# Designing an antibody Fv against TFB5

The target is general transcription and DNA repair factor IIH subunit TFB5, from Chytridiomycetes.

Target sequence (residues cited without a prefix): MVRAITGALIECDPAVRQILIDLDNQAPPDEKFIIKKLDDTHLLIKSQFVDSVKEQLEDILEENTYRAPDLM

Starting Fv (heavy chain H:, light chain L:, each numbered sequentially): VH: EVQLVESGGGVVQPGGSLRLSCVASGFRSSIYTMNWVRQAPGKGLEWVAFVRNIIGFKYYAESVRGRFTISRDDSKNTVFLQMDSLRPEDTAIYYCAKESLLLIPGRVVRVLYHWGQGTLVTVSS VL: QSALTQPASVSGSPGQSITISCTGTSSDVDELSNLSWYRQHPGEAPKAIIFDVSKRPSGISNRFSGSKFGNTASLTISGLQAEDEADYYCAAYDKNGQLLFGGGTKVTVL

Co-folded model of the target and the binder:
Amino acid sequence: MVRAITGALIECDPAVRQILIDLDNQAPPDEKFIIKKLDDTHLLIKSQFVDSVKEQLEDILEENTYRAPDLM
Amino acid sequence: EVQLVESGGGVVQPGGSLRLSCVASGFRSSIYTMNWVRQAPGKGLEWVAFVRNIIGFKYYAESVRGRFTISRDDSKNTVFLQMDSLRPEDTAIYYCAKESLLLIPGRVVRVLYHWGQGTLVTVSS
Amino acid sequence: QSALTQPASVSGSPGQSITISCTGTSSDVDELSNLSWYRQHPGEAPKAIIFDVSKRPSGISNRFSGSKFGNTASLTISGLQAEDEADYYCAAYDKNGQLLFGGGTKVTVL
């Protein structure tokens, strides 16, 4: 049986792309969100995860700009 | 500024139920991995459960699977642990902990940097 | 026991260095992903003292250092002091994304 997976094409700079790849590498199996690594600025991501991944990235960036000094 | 306050601990009979609360302040708990970690008297730390991100994926240690339920109420910035069918071996201090995500070149690093002071659960006849 | 194996206890005299090992004994955890160390004084919540194998949070003395070789991580405390007497736990994520703690090591300052 052939099954189709709906994906969203994400364009981002190489640094952000690497962060997303690392998040995916560390994700539990049912949270894996990358369908395919295309080129240096593109990823194909499962559509259902797009909003949560975007928000997680924004909060990671905010935490590391303003809150992370408590850790570093 | 980040603070976590656990409550709801107490003494309960085997087979009973209890609901723990973890009230967060200084951050939005719904967008981070929030953990419960327990420590039986005189024993080490044992991870119990976590809930991740807005979608709310939930994960449990095998020792509590089917008996405990992690949940959250975003309007109150609160994480819960519903504990059913309690056993004497569930006796422990239960800590709430926030996962911090740190950016270093090429990767994201994870650590439990913020912990509450814990709430004691005793399961005894 | 725990999939992350630590010695039950380690002791040293003031001013000495001690090392605590943490070994991933199963294929699910032997990569020691996001390896961290937590110190716990009696009656207190655990406190992160090392993250990402060797990095120190702000406020943690440079007397604490961490390393990893193969499936074994090490926490070294140099210039041992009375306040270092505590329980120490390593932690890492397994391949299923679950956080695992070592069994803990009691450090005694003689």

All structures and effects on binding here are computed, not measured.

## Round 1

H:I54 rests against E55, and L:G97 grazes P28. What do H:I54Y and L:G97A do together?

Predicted binding is stronger, and both are kept. The tyrosine lies against E55 and Q56 and hydrogen-bonds to D59 and the E55 backbone, while the alanine meets P28. Either larger side chain could account for the gain.

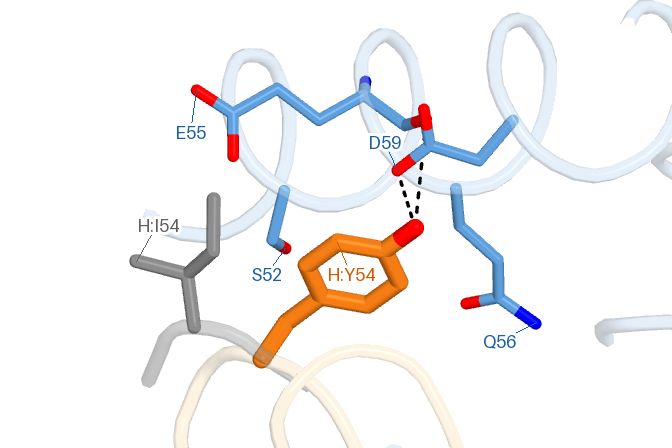
H:I54Y, with the old side chain gray, the new one orange and target residues S52, E55, Q56 and D59 blue. These views use one predicted model apiece and draw its polar contacts as dashes; the description keeps to bonds found in a majority of the models.

## Round 2

H:V111 contacts L71. How does H:V111L fare?

Predicted binding is about the same, so valine stays. Leucine has no steady target contact, which suggests that this particular contact with L71 contributes little.

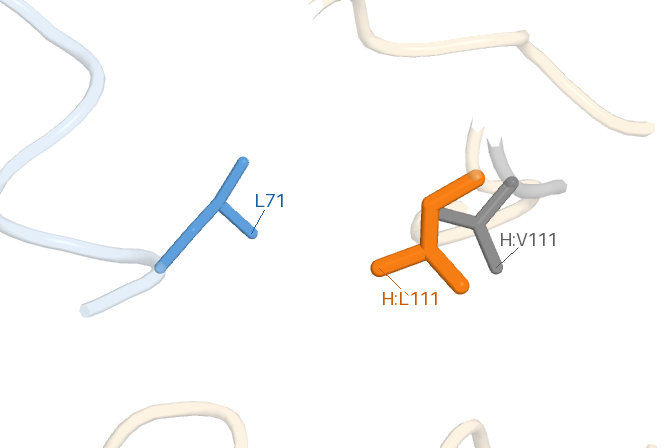
H:V111L beside L71.

## Round 3

H:L101 sits against I60. What follows from H:L101R?

The substitution is expected to enhance affinity and is adopted. Arginine still touches I60 and adds a salt bridge to E63. Its long aliphatic stem probably stands in for leucine while its charged tip reaches the acid.

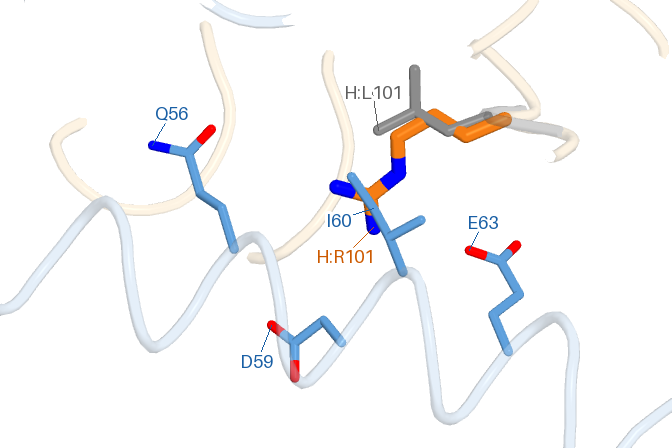
H:L101R near D59, I60 and E63.

## Round 4

H:I55 lies against F49 and S52. Does H:I55L matter?

The variant is expected to be a stronger binder and becomes the best design so far. Leucine touches the same residues, and L:S58 loses its backbone hydrogen bond with L71. These contacts do not explain the gain, though the different branching may fit better.

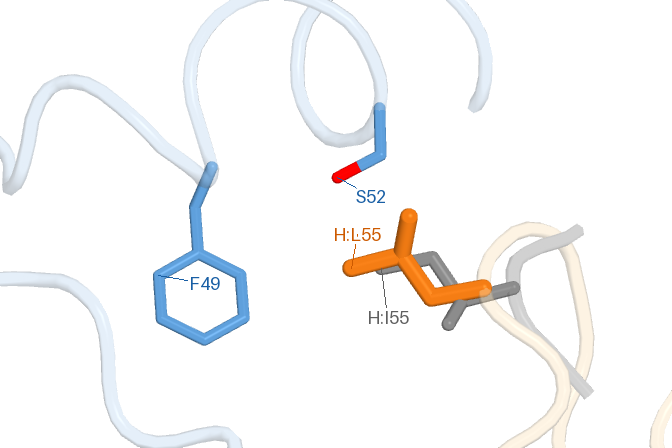
H:I55L with F49 and S52.

## Round 5

H:Y32 hydrogen-bonds to E63, and H:L55 covers F49 and S52. What is the effect of H:Y32R with H:L55D?

The predicted effect is negative, and neither is kept. Arginine forms a salt bridge with D59, while aspartate retains S52 but loses F49, and neighboring contacts shift. A carboxylate probably suits that aromatic surface poorly, but either substitution could be responsible.

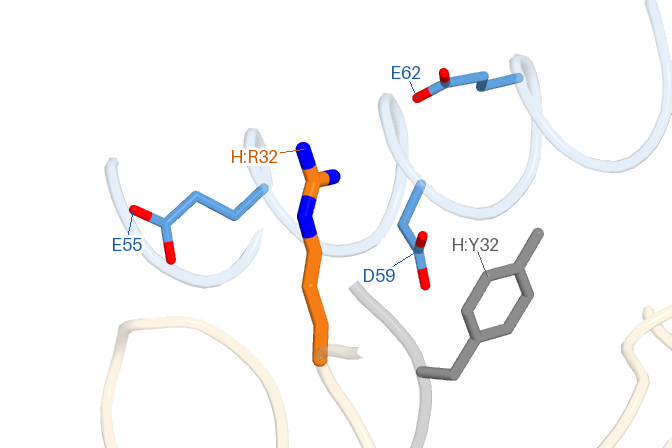
H:Y32R near E55, D59 and E62, with the old binder laid onto the new pose.

## Round 6

H:V108 nestles against L23 and I60, and its backbone hydrogen-bonds to D22 and Q26. What happens with H:V108K?

Predicted binding is far weaker, so valine remains. The complex cannot be modelled reliably, leaving the new contacts unknown. A long, charged side chain probably fits badly in this hydrophobic spot and may disturb the backbone bonds too.

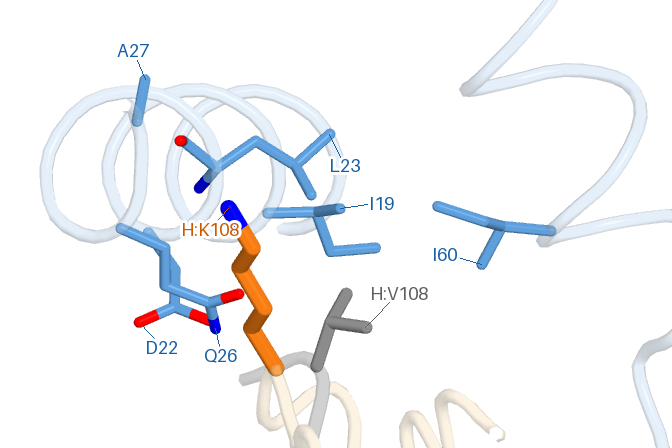
H:V108K laid onto the earlier pose, near D22, L23, Q26 and I60.

## Round 7

H:R52 touches P28 and forms a salt bridge with E31, while L:N96 brushes P28 and P29. How do H:R52S and L:N96T fare?

Together they are expected to reduce affinity, and both are dropped. Serine offers only a hydrogen bond to E31, while threonine stays as peripheral as asparagine. Losing arginine's charge and reach is the likelier cause, though it is not tested alone.

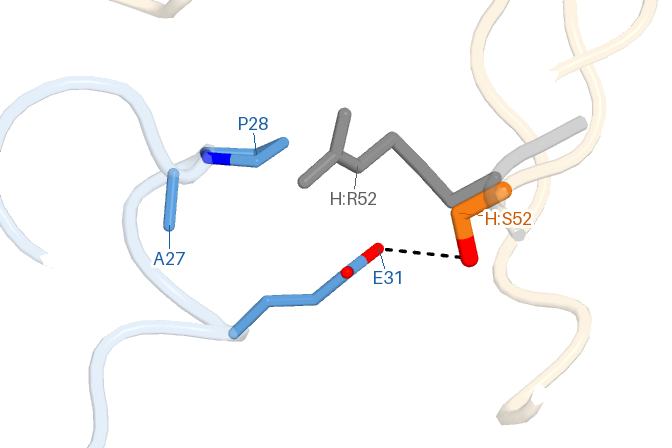
H:R52S beside A27, P28 and E31.

## Round 8

H:L102 skims L71, and H:V111 rests against it. What comes of H:L102R plus H:V111F?

The pair is predicted to be severely damaging and is discarded. No dependable binding arrangement emerges, so contacts cannot explain the result. Added charge or bulk beside L71 might disrupt the binder's loop.

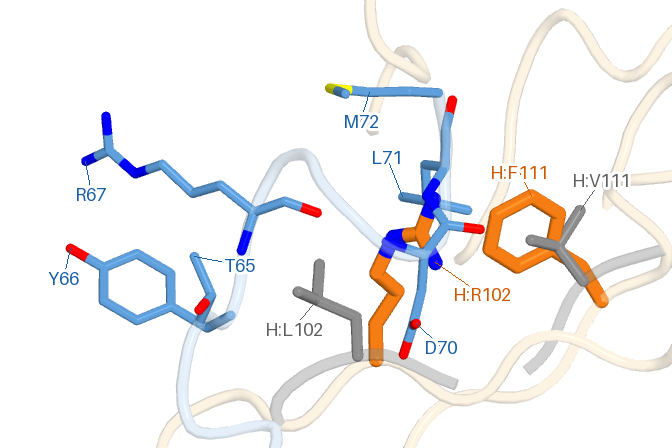
H:L102R and H:V111F laid onto the earlier pose, near R67, D70, L71 and M72.

## Round 9

H:I31 only just reaches D59, and H:N53 hydrogen-bonds to Q56. What do H:I31R and H:N53G do?

They are predicted to be advantageous, and both carry forward. Arginine lies along E55 and forms salt bridges with E55 and D59, while glycine has no steady contact. Elsewhere, H:F57 meets F49, H:Y113 meets D70 and L:S58 regains its bond with L71. Charge pairing plausibly drives the gain, although glycine's flexibility may contribute.

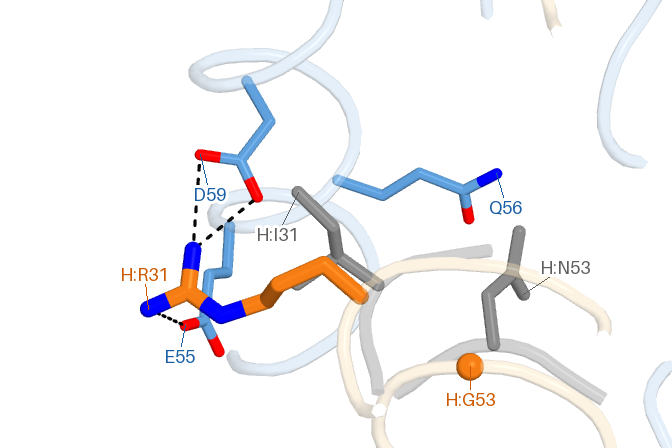
H:I31R and H:N53G with E55, Q56 and D59.

## Round 10

L:P57 makes only glancing contact with L71. Does L:P57M make a difference?

Expected affinity is essentially unchanged, and proline stays. Methionine does settle against L71, but extra contact near the target's chain end seems to add little.

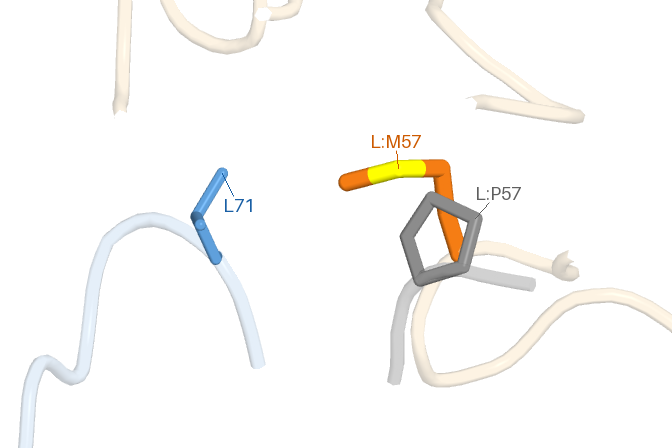
L:P57M beside L71.

## Round 11

H:R31 pairs with E55 and D59, and H:Y113 lies against D70 and L71. What results from H:R31E with H:Y113V?

This variant is expected to be a much weaker binder and is set aside. Its placement on the target is too uncertain to assign contacts. Glutamate would probably be repelled by E55 and D59, and valine may fall short of D70 and L71, but the effects cannot be separated.

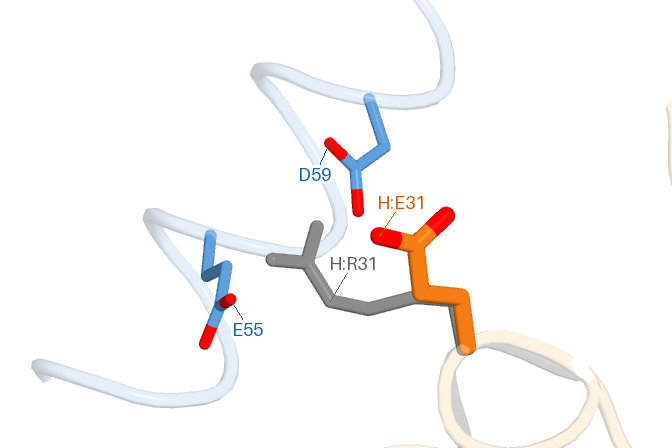
H:R31E laid onto the earlier pose, near E55 and D59.

## Round 12

The framework residue L:F51 touches L71. What does L:F51Y change?

It is predicted to be tolerated, with no clear gain, so the best design so far stands. Tyrosine keeps the L71 contact, suggesting that the shared ring does the work and the hydroxyl adds little.

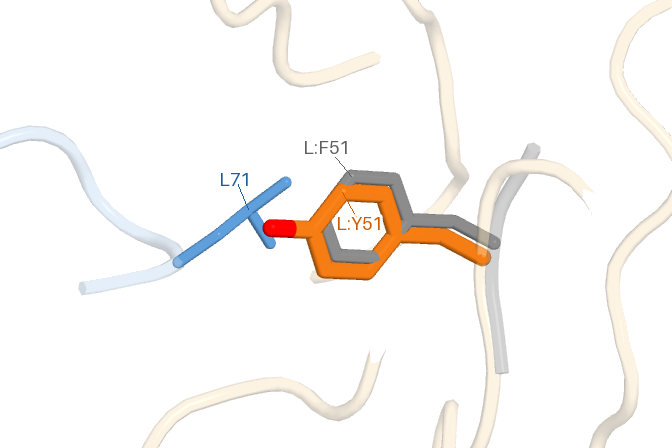
L:F51Y next to L71.

## Round 13

H:Y54 lies across E55 and Q56 and hydrogen-bonds to D59. How does H:Y54N compare?

Predicted binding is weaker, so tyrosine is retained. Asparagine hydrogen-bonds to E55 and D59 but gives up the packing, and H:F57 loses F49 amid other shifts. Polar bonds alone apparently cannot replace the ring's broad contact with the helix.

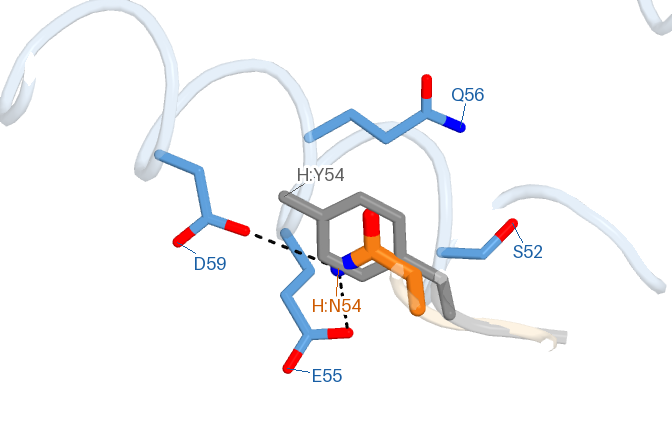
H:Y54N near E55, Q56 and D59.

## Round 14

H:R52 touches P28 and pairs with E31, while H:Y54 engages E55, Q56 and D59. What happens with H:R52K and H:Y54H?

The predicted effect is negative, and neither is adopted. Lysine keeps the salt bridge but loses P28. Histidine keeps tyrosine's partners, yet H:R31 loses its bridge to E55. The smaller side chains may support the surrounding contacts less well, though neither can be singled out.

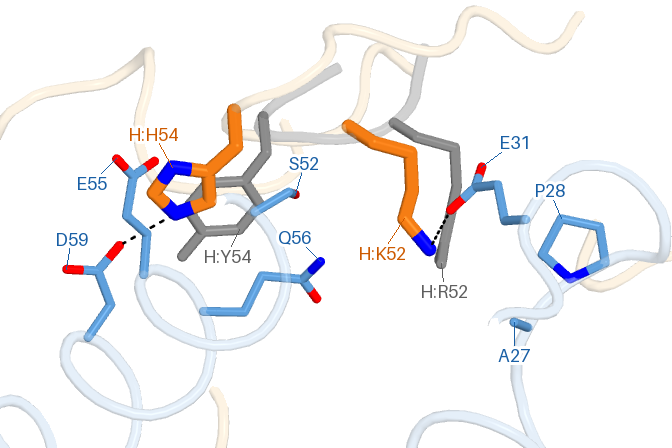
H:R52K and H:Y54H with P28, E31, E55, Q56 and D59.

## Round 15

H:Y54 contacts E55, Q56 and D59, and H:G106 lightly brushes Q18 and D22. What follows from H:Y54W with H:G106T?

The combination is expected to reduce affinity and is not kept. Tryptophan preserves tyrosine's contacts and threonine meets A15, Q18 and I19, but the salt bridges from H:R31 to E55 and H:R101 to E63 disappear. Extra bulk at either site may nudge these pairs apart.

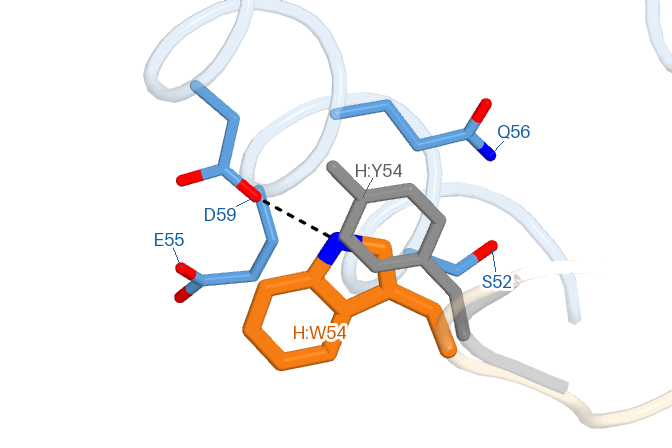
H:Y54W near E55, Q56 and D59.

## The resulting design

The best design overall comes from round 9 and carries H:I31R, H:N53G, H:I54Y, H:I55L, H:L101R and L:G97A. Its interface is modelled with confidence, and its predicted binding is far stronger than that of the starting Fv.

Final sequence: VH: EVQLVESGGGVVQPGGSLRLSCVASGFRSSRYTMNWVRQAPGKGLEWVAFVRGYLGFKYYAESVRGRFTISRDDSKNTVFLQMDSLRPEDTAIYYCAKESRLLIPGRVVRVLYHWGQGTLVTVSS VL: QSALTQPASVSGSPGQSITISCTGTSSDVDELSNLSWYRQHPGEAPKAIIFDVSKRPSGISNRFSGSKFGNTASLTISGLQAEDEADYYCAAYDKNAQLLFGGGTKVTVL

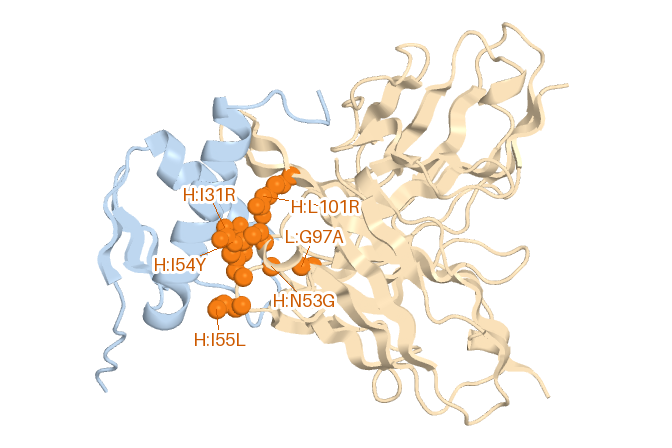
The final complex, with the target pale blue, the binder pale orange and side chains that differ from the start as orange spheres.

## What this target wants

The predictions favor arginines facing the target's acids: H:R31 at E55 and D59, H:R101 at E63, and H:R52 at E31. Only the one at H:101 is tested in isolation.

They also favor well-fitted packing: tyrosine at H:54 across E55 and Q56, leucine at H:55 against F49, and a compact hydrophobic residue at H:108 against L23 and I60, with its backbone bonded to D22 and Q26. H:Y59 and H:L103 add contacts but are never varied. Modest changes around L71 leave predicted binding about level.

The predictions argue against lysine at H:108 and against trading the ring at H:54 for a small polar group. Less certainly, because the evidence comes from paired substitutions, they disfavor acids at H:31 or H:55, shorter residues at H:52, charge at H:102 combined with bulk at H:111, and added bulk that costs existing salt bridges.